A binder to this site on bacterial 7,8-dihydroneopterin aldolase faces a chemically mixed surface, where nonpolar side chains lie among acidic and basic residues and stretches of polar backbone. The problem is to cover the nonpolar parts while replacing the hydrogen bonds that neighbouring groups would otherwise make with water. All structures and binding effects described here are computed, and none has been measured.

Target sequence: MGIITVSGIKLYAYHGCMQEEAKIGSDYEVDIMIESDLSKAAMSDNLKQTVDYVAVNKIVTEEMAIRSNLLEHVVQRIIAKLTNNHPEIVFMEVSVAKLNPPINGNVNRVVVTEFFEKPLDDLQ

Starting minibinder, 63 residues: GLSKEDVRQRQIQFVRDNQIDLGEAEIPIVNNGERIEVDVSDMEDPAHRQRLQDFVDELLAQQ

In silico complex, binder last:
Amino acid sequence: MGIITVSGIKLYAYHGCMQEEAKIGSDYEVDIMIESDLSKAAMSDNLKQTVDYVAVNKIVTEEMAIRSNLLEHVVQRIIAKLTNNHPEIVFMEVSVAKLNPPINGNVNRVVVTEFFEKPLDDLQ
Amino acid sequence: GLSKEDVRQRQIQFVRDNQIDLGEAEIPIVNNGERIEVDVSDMEDPAHRQRLQDFVDELLAQQ
């Protein structure tokens, strides 16, 4: 088993219920961590035998462009798309950070993190 | 100079402090490499559109 991390994906998006969020928008940072069996790709040097991080970035970019009221909702859409397109993913962590959120106080970011773990029955 | 985030934060604060109704309009903040631009033309309320336009014009004059 090995880990692929796609970190610091920077996006501008319009998630949130407040008009400032939905209409003016915010900067976002997305981090993806994927656990998968990388042994075949490591032995073969074949791109087809690993999780393609270009495809990961593309899915993240597309889902973040579709406005959601809740960050939890867009995170779940990202998880669903990645796990459906990449059944070899055994575990995944997705973090979506809204930078400089329009809330009172000196808050640099609000982060929602969700996890996927492949059911034990499906690992066989 | 003014960054896109500086403009965004000042615009958000002005909208909140003055209870500006953005309605259904998207108010993009665009950096074209030379200037930061803010387009308020889609705002439906003409009084609020003029107030935000005046604020944005004054703010962007600083760049």

At the start, the binder's first helix lies against target Y12, E20, I24, G25, S26, N100 and P102, and the following loop runs alongside target Q19 and K23. Each mutation is made in the binder and judged against the running best, initially the starting design.

## Design 1

A25→Y greatly decreases predicted affinity. The original loop alanine only grazes target K23, and with tyrosine the complex has no reliable modelled arrangement. The ring may be hard to accommodate in this version of the binder, but so faint an original contact offers little explanation.

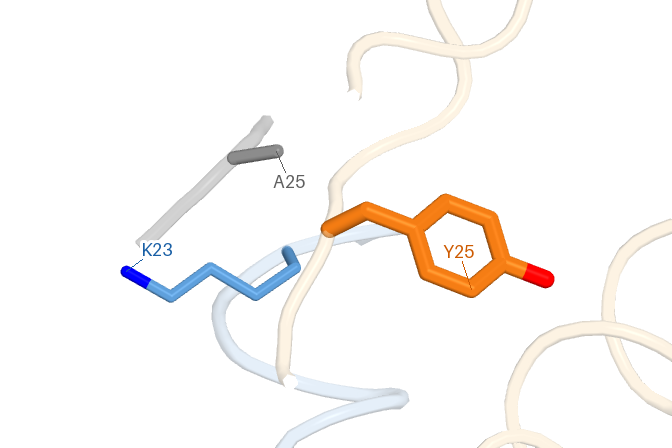
A25→Y is overlaid on the earlier design's pose near target K23, with the old side chain gray, the new one orange and target residues blue. Only one of the repeated predictions is pictured each time, with dashes for its possible hydrogen bonds; some don't hold up in repeat predictions, and the text doesn't count them.

## Design 2

With E5→Q, predicted affinity decreases. E5, in the first helix, rests against and hydrogen-bonds to target N100, but also lies near the like charge of target D27. Glutamine would remove that repulsion, yet the variant cannot be placed with confidence. The carboxylate may be worth more as a partner for N100 than it costs beside D27.

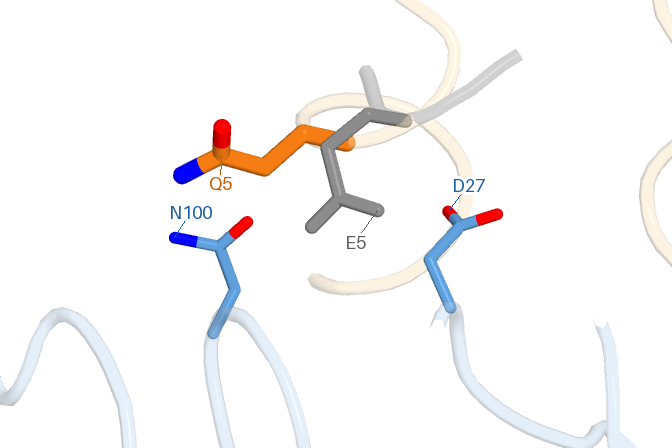
E5→Q is shown with target D27 and N100.

## Design 3

Q11→M increases predicted affinity. Both residues reach from the first helix to target I24. A polar amide gains little from an isoleucine, whereas flexible, nonpolar methionine plausibly covers it with a smaller cost in shed water. M11 is carried forward in the new running best.

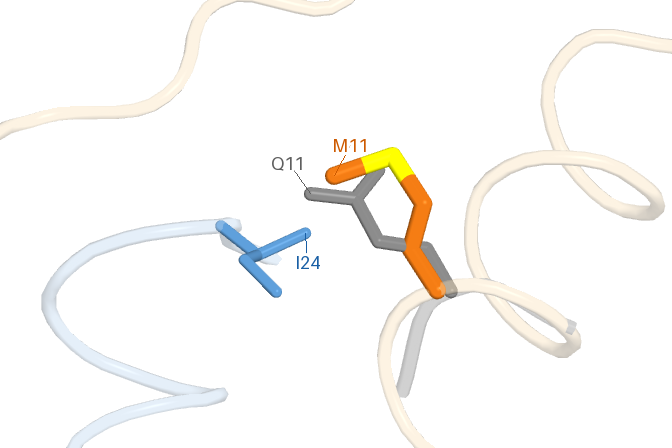
Q11→M is shown with target I24.

## Design 4

Predicted affinity decreases sharply with R8→F. This first-helix arginine lies against target Y12 and S26, and hydrogen-bonds to S26 and to the backbone of target G25 and N100. The phenylalanine variant has no dependable pose, probably because its ring cannot supply any of those hydrogen bonds.

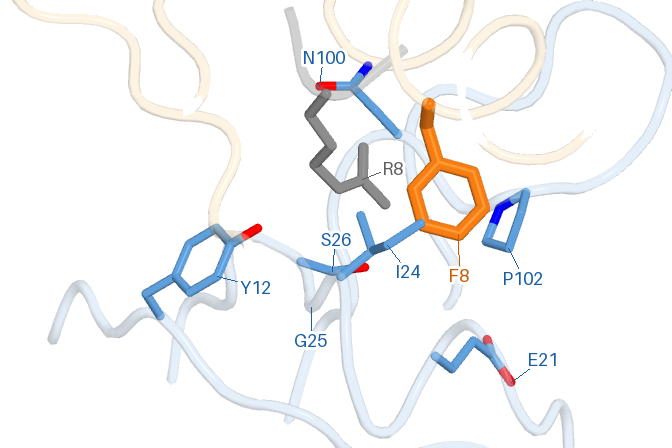
R8→F is shown with target residues including Y12, G25, S26 and N100.

## Design 5

A47→D leaves predicted affinity essentially unchanged. The position is in the second helix, and neither residue makes a lasting contact with the target, so the added charge appears to have nothing to act on. The running best keeps A47.

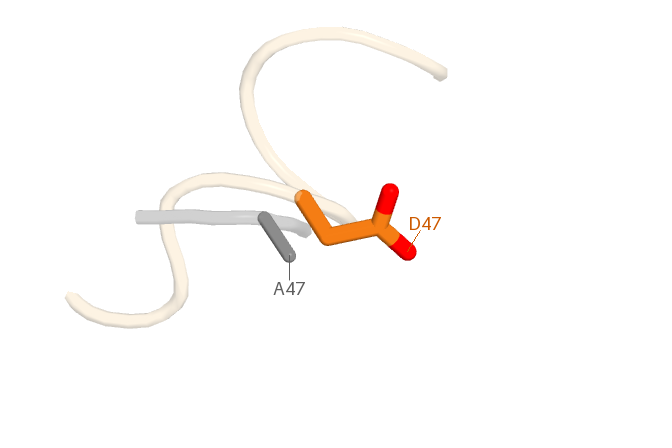
A47→D is shown with no target residue close enough to draw.

## Design 6

R8→K decreases predicted affinity. Lysine keeps the hydrogen bond to target S26 and touches target P102, but loses the bonds to the backbone of G25 and N100.

Other contacts shift too. Binder K4 leaves target Y12 for a salt bridge with target D27, and binder E5 moves away from D27. Binder P28 meets Y12, the backbone of binder G23 bonds to target K23, and that of binder I20 releases target Q19. The gains do not compensate, suggesting that positive charge alone cannot replace arginine's broad array of donors.

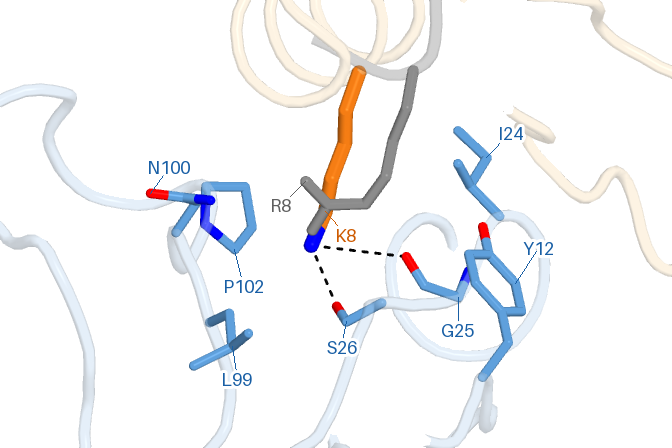
R8→K is shown with target residues including G25, S26, N100 and P102.

## Design 7

A large decrease in predicted affinity follows I27→D. Binder I27 ties the loop to target K23 through a hydrogen bond between their backbones. Aspartate could in principle keep that bond, but no convincing pose emerges. The isoleucine side chain may help hold the loop in the shape the bond requires.

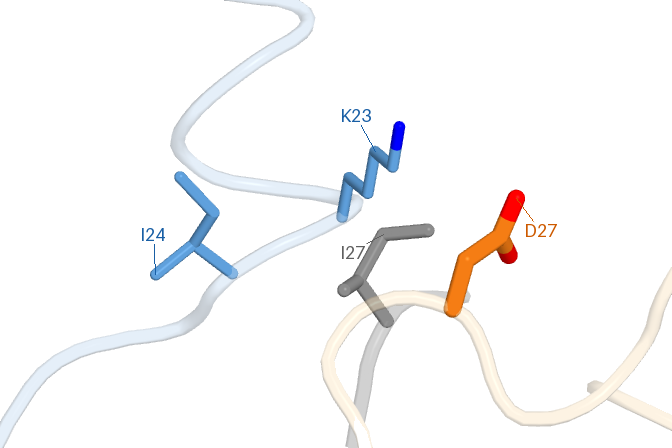
I27→D is shown with target K23 and I24.

## Design 8

For E26→A, predicted affinity increases. The loop glutamate only brushes target K23, without forming a salt bridge, and alanine lightly touches both K23 and target Y14. Removing a charge that lacks a firm partner may ease the loop's approach, though these marginal contacts do not establish a cause. A26 joins M11 in the running best.

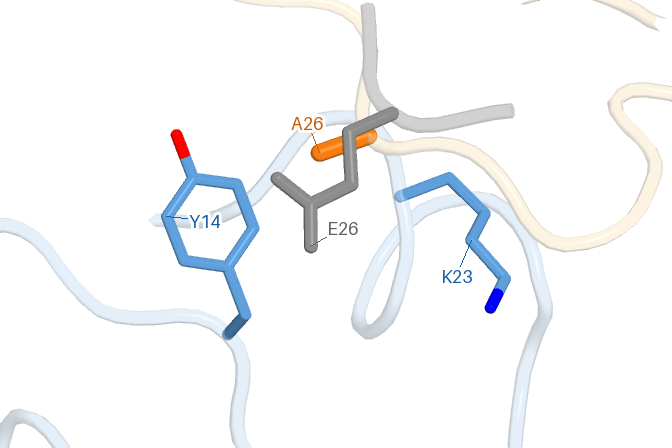
E26→A is shown with target Y14 and K23.

## Design 9

A25→Y, now made alongside M11 and A26, increases predicted affinity. Tyrosine, like alanine, makes only glancing contact with target K23, so the contacts do not account for the gain. The contrast with Design 1 suggests that the effect depends on M11, A26 or both. Y25 enters the running best.

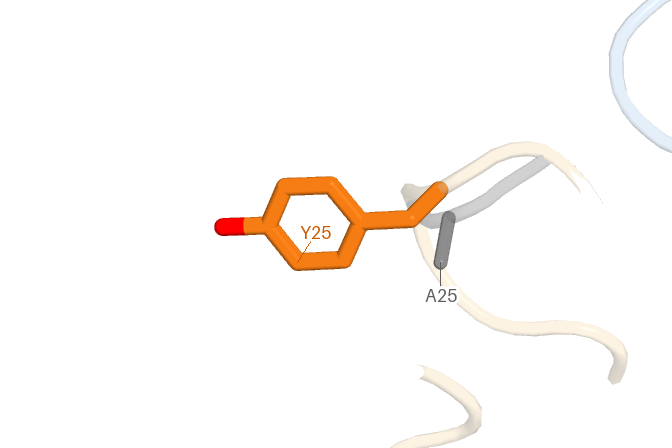
A25→Y is shown with no target residue close enough to draw.

## Design 10

Predicted affinity holds about steady with E24→L. This loop glutamate forms a salt bridge with target K23 in the starting design, but in the running best it bonds to K23 through its backbone. Leucine preserves that bond, which probably explains the tolerance of so different a side chain. E24 stays.

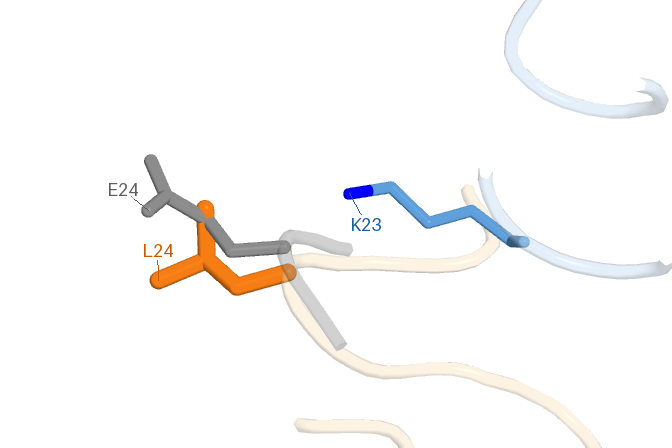
E24→L is shown with target K23.

## Design 11

I29→L makes no appreciable difference to predicted affinity. From the binder's first strand, isoleucine skims target Y12 and I24, while leucine skims only Y12. An exchange between nonpolar residues of equal size seems to matter little at this edge of the interface, and I29 is retained.

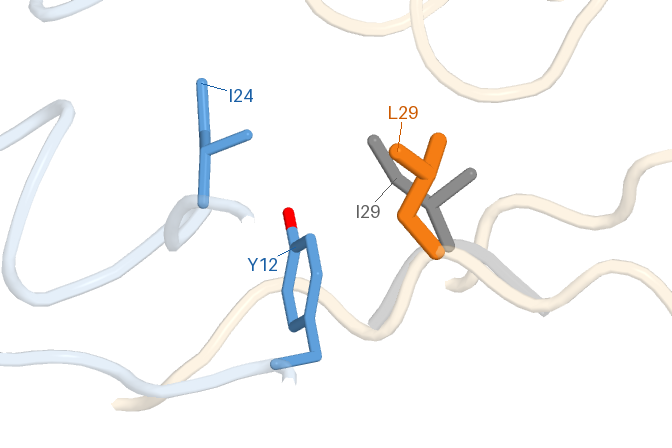
I29→L is shown with target Y12 and I24.

## Design 12

With R8→N, predicted affinity decreases steeply. Asparagine hydrogen-bonds to target Y12 and the backbone of target G25, but gives up arginine's contacts with target S26 and the N100 backbone. A short, neutral amide apparently cannot span the acceptors that the long arginine reaches together.

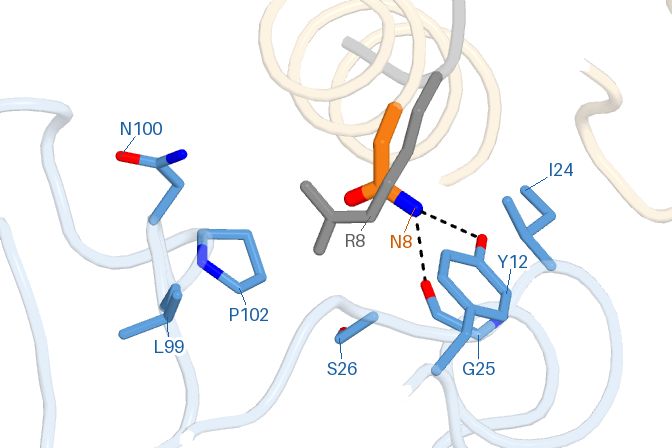
R8→N is shown with target residues including Y12, G25, S26 and N100.

## Design 13

L22→F brings a large decrease in predicted affinity. Both loop residues nestle against target Q19, K23 and I24 and bond to Q19 through their backbone. With phenylalanine, binder G23 gains a backbone hydrogen bond to K23 and binder A26 settles against it, but binder I12 loses contact with target I24. The larger ring may disturb the way helix and loop close around that isoleucine.

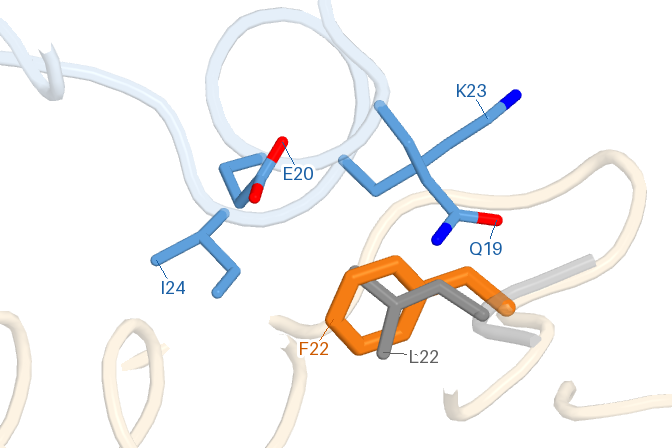
L22→F is shown with target Q19, E20, K23 and I24.

## Design 14

Predicted affinity decreases markedly with I29→Y. Tyrosine turns isoleucine's faint contacts with target Y12 and I24 into close ones and adds a hydrogen bond from its backbone to target Y14. These additions do not explain the loss. Since leucine is tolerated here, the bulkier ring may strain the binder or its seating on the target.

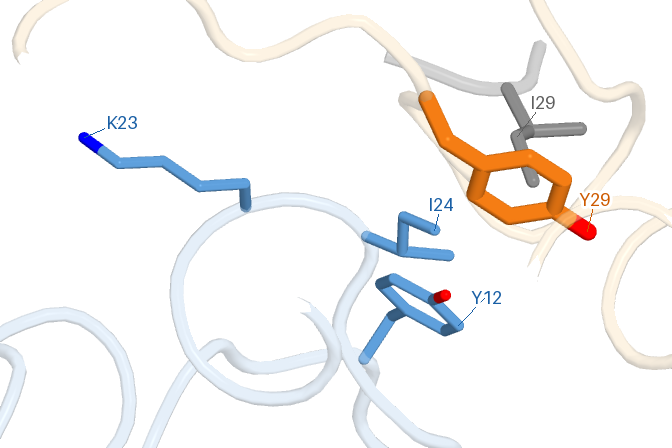
I29→Y is shown with target Y12, K23 and I24.

## Design 15

R8→K, repeated in the presence of Y25 and A26, strongly decreases predicted affinity. This time lysine leans on target I24 and bonds to the backbone of target G25, abandoning S26 and the N100 backbone. In both lysine designs, the ammonium group reproduces only part of the arginine network, consistent with a need for the guanidinium's reach and geometry.

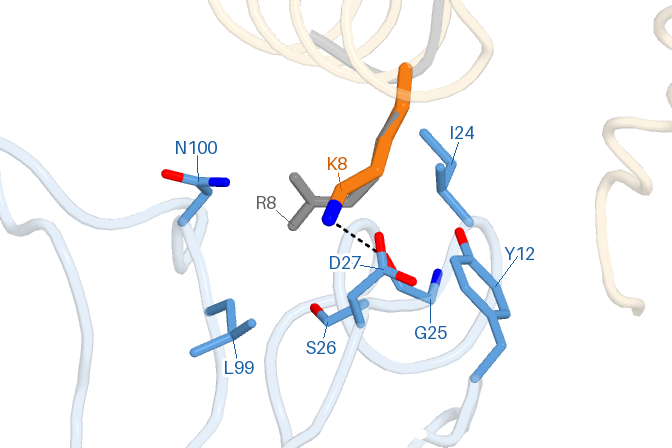
R8→K is shown with target residues including I24, G25, S26 and N100.

## Design 16

R16→E has little effect on predicted affinity. In the first helix, R16 forms a salt bridge with target E20, lies against target P102 and hydrogen-bonds to its backbone. Glutamate loses these interactions and puts a like charge beside E20, so the contacts would suggest a penalty. Water may screen the charges here, making this arginine more dispensable than R8. The running best keeps R16.

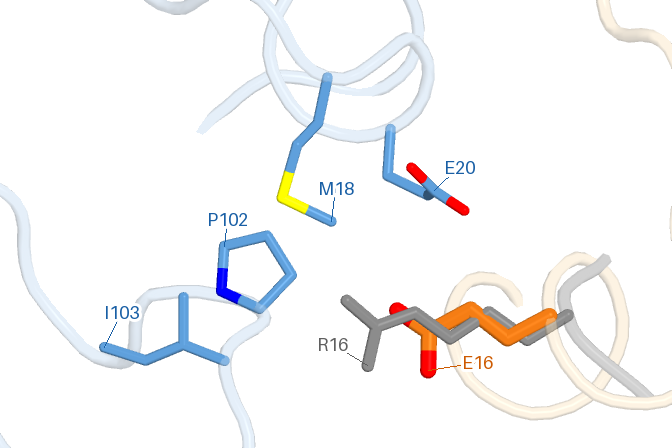
R16→E is shown with target M18, E20, P102 and I103.

## Design 17

I12→L decreases predicted affinity. Either residue sits in the first helix against target E20, I24 and P102. With the partners and side-chain size unchanged, shape is the likely difference: isoleucine branches closer to the backbone and may fill this space more snugly.

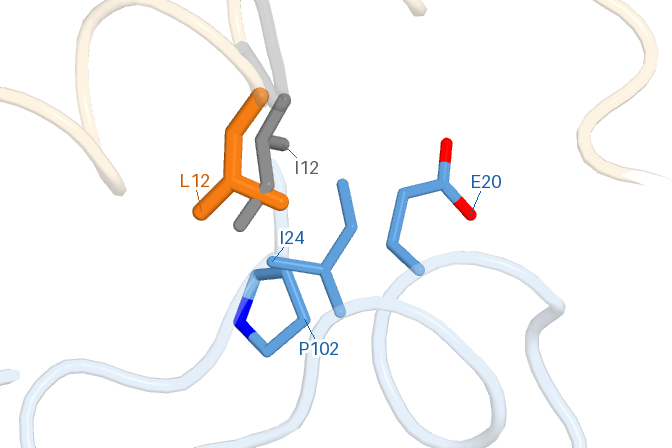
I12→L is shown with target E20, I24 and P102.

## Design 18

With M11→F, predicted affinity decreases. Phenylalanine maintains methionine's contact with target I24, so nonpolar character alone seems insufficient. A rigid ring may adapt less well to the branched isoleucine than a slender, flexible chain does. M11 is retained.

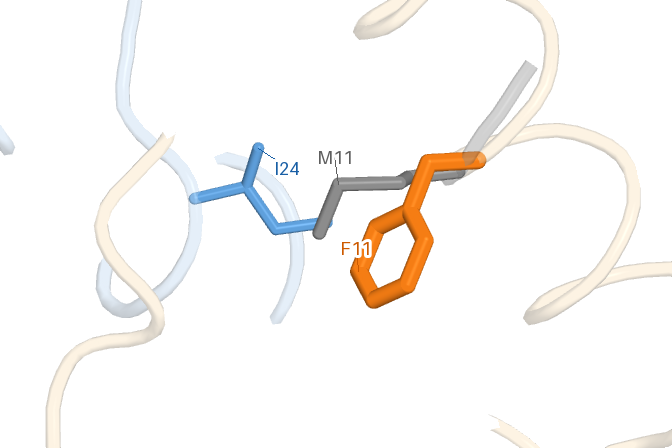
M11→F is shown with target I24.

## Design 19

M11→Q, a return to the starting residue, greatly decreases predicted affinity. Methionine covers target I24, whereas the glutamine variant yields no trustworthy pose. This agrees with the preference for a flexible, nonpolar side chain inferred from Designs 3 and 18. Both designs that pair Q11 with Y25 lack a reliable pose, hinting that the tyrosine helps only when M11 is present.

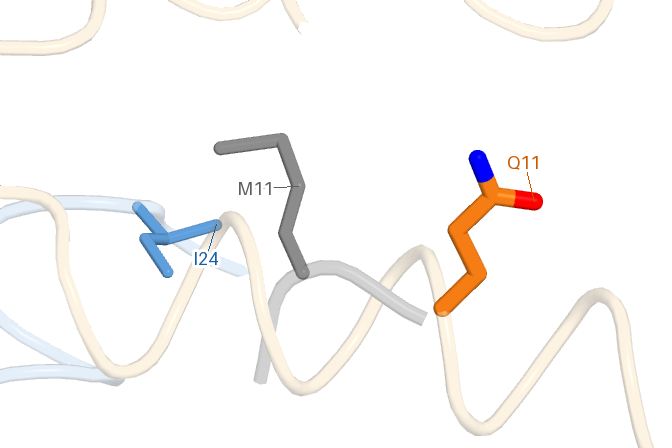
M11→Q is overlaid on the earlier design's pose near target I24.

## What the predictions favor

The overall best is Design 9, which carries Q11→M/A25→Y/E26→A. Its predicted affinity is much higher than that of the starting design, and its interface is modelled with confidence.

Final sequence: GLSKEDVRQRMIQFVRDNQIDLGEYAIPIVNNGERIEVDVSDMEDPAHRQRLQDFVDELLAQQ

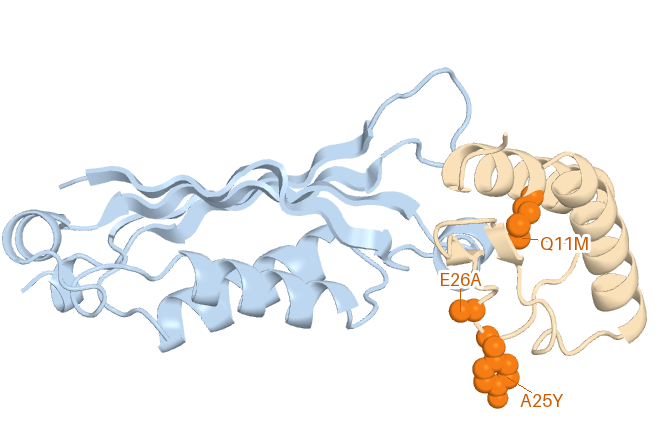
The whole final complex is shown with the target pale blue, the binder pale orange and the side chains that differ from the start as orange spheres.

The predictions favor a polar anchor beside a closely fitted nonpolar patch. The anchor is binder R8, which bonds to target S26 and the backbone of G25 and N100, supported by binder E5 at N100. The patch surrounds target I24 and does best with flexible methionine at binder position 11, isoleucine at 12 and leucine at 22.

The binder loop holds target Q19 and K23 through the backbone of I20, L22, E24 and I27. Here the predictions favor isoleucine over aspartate at 27, alanine over glutamate at 26, and tyrosine at 25 when M11 and A26 are present. Binder positions 16, 24 and 47 tolerate the charge changes tried, and position 29 accepts either isoleucine or leucine.

The changes to avoid are replacing R8, even with lysine, swapping E5 for its amide, exchanging I12 for leucine, restoring glutamine at 11, and placing aromatic rings at 11, 22 or 29. In these models, the target rewards the right shape and hydrogen-bond geometry more reliably than added bulk or extra contacts.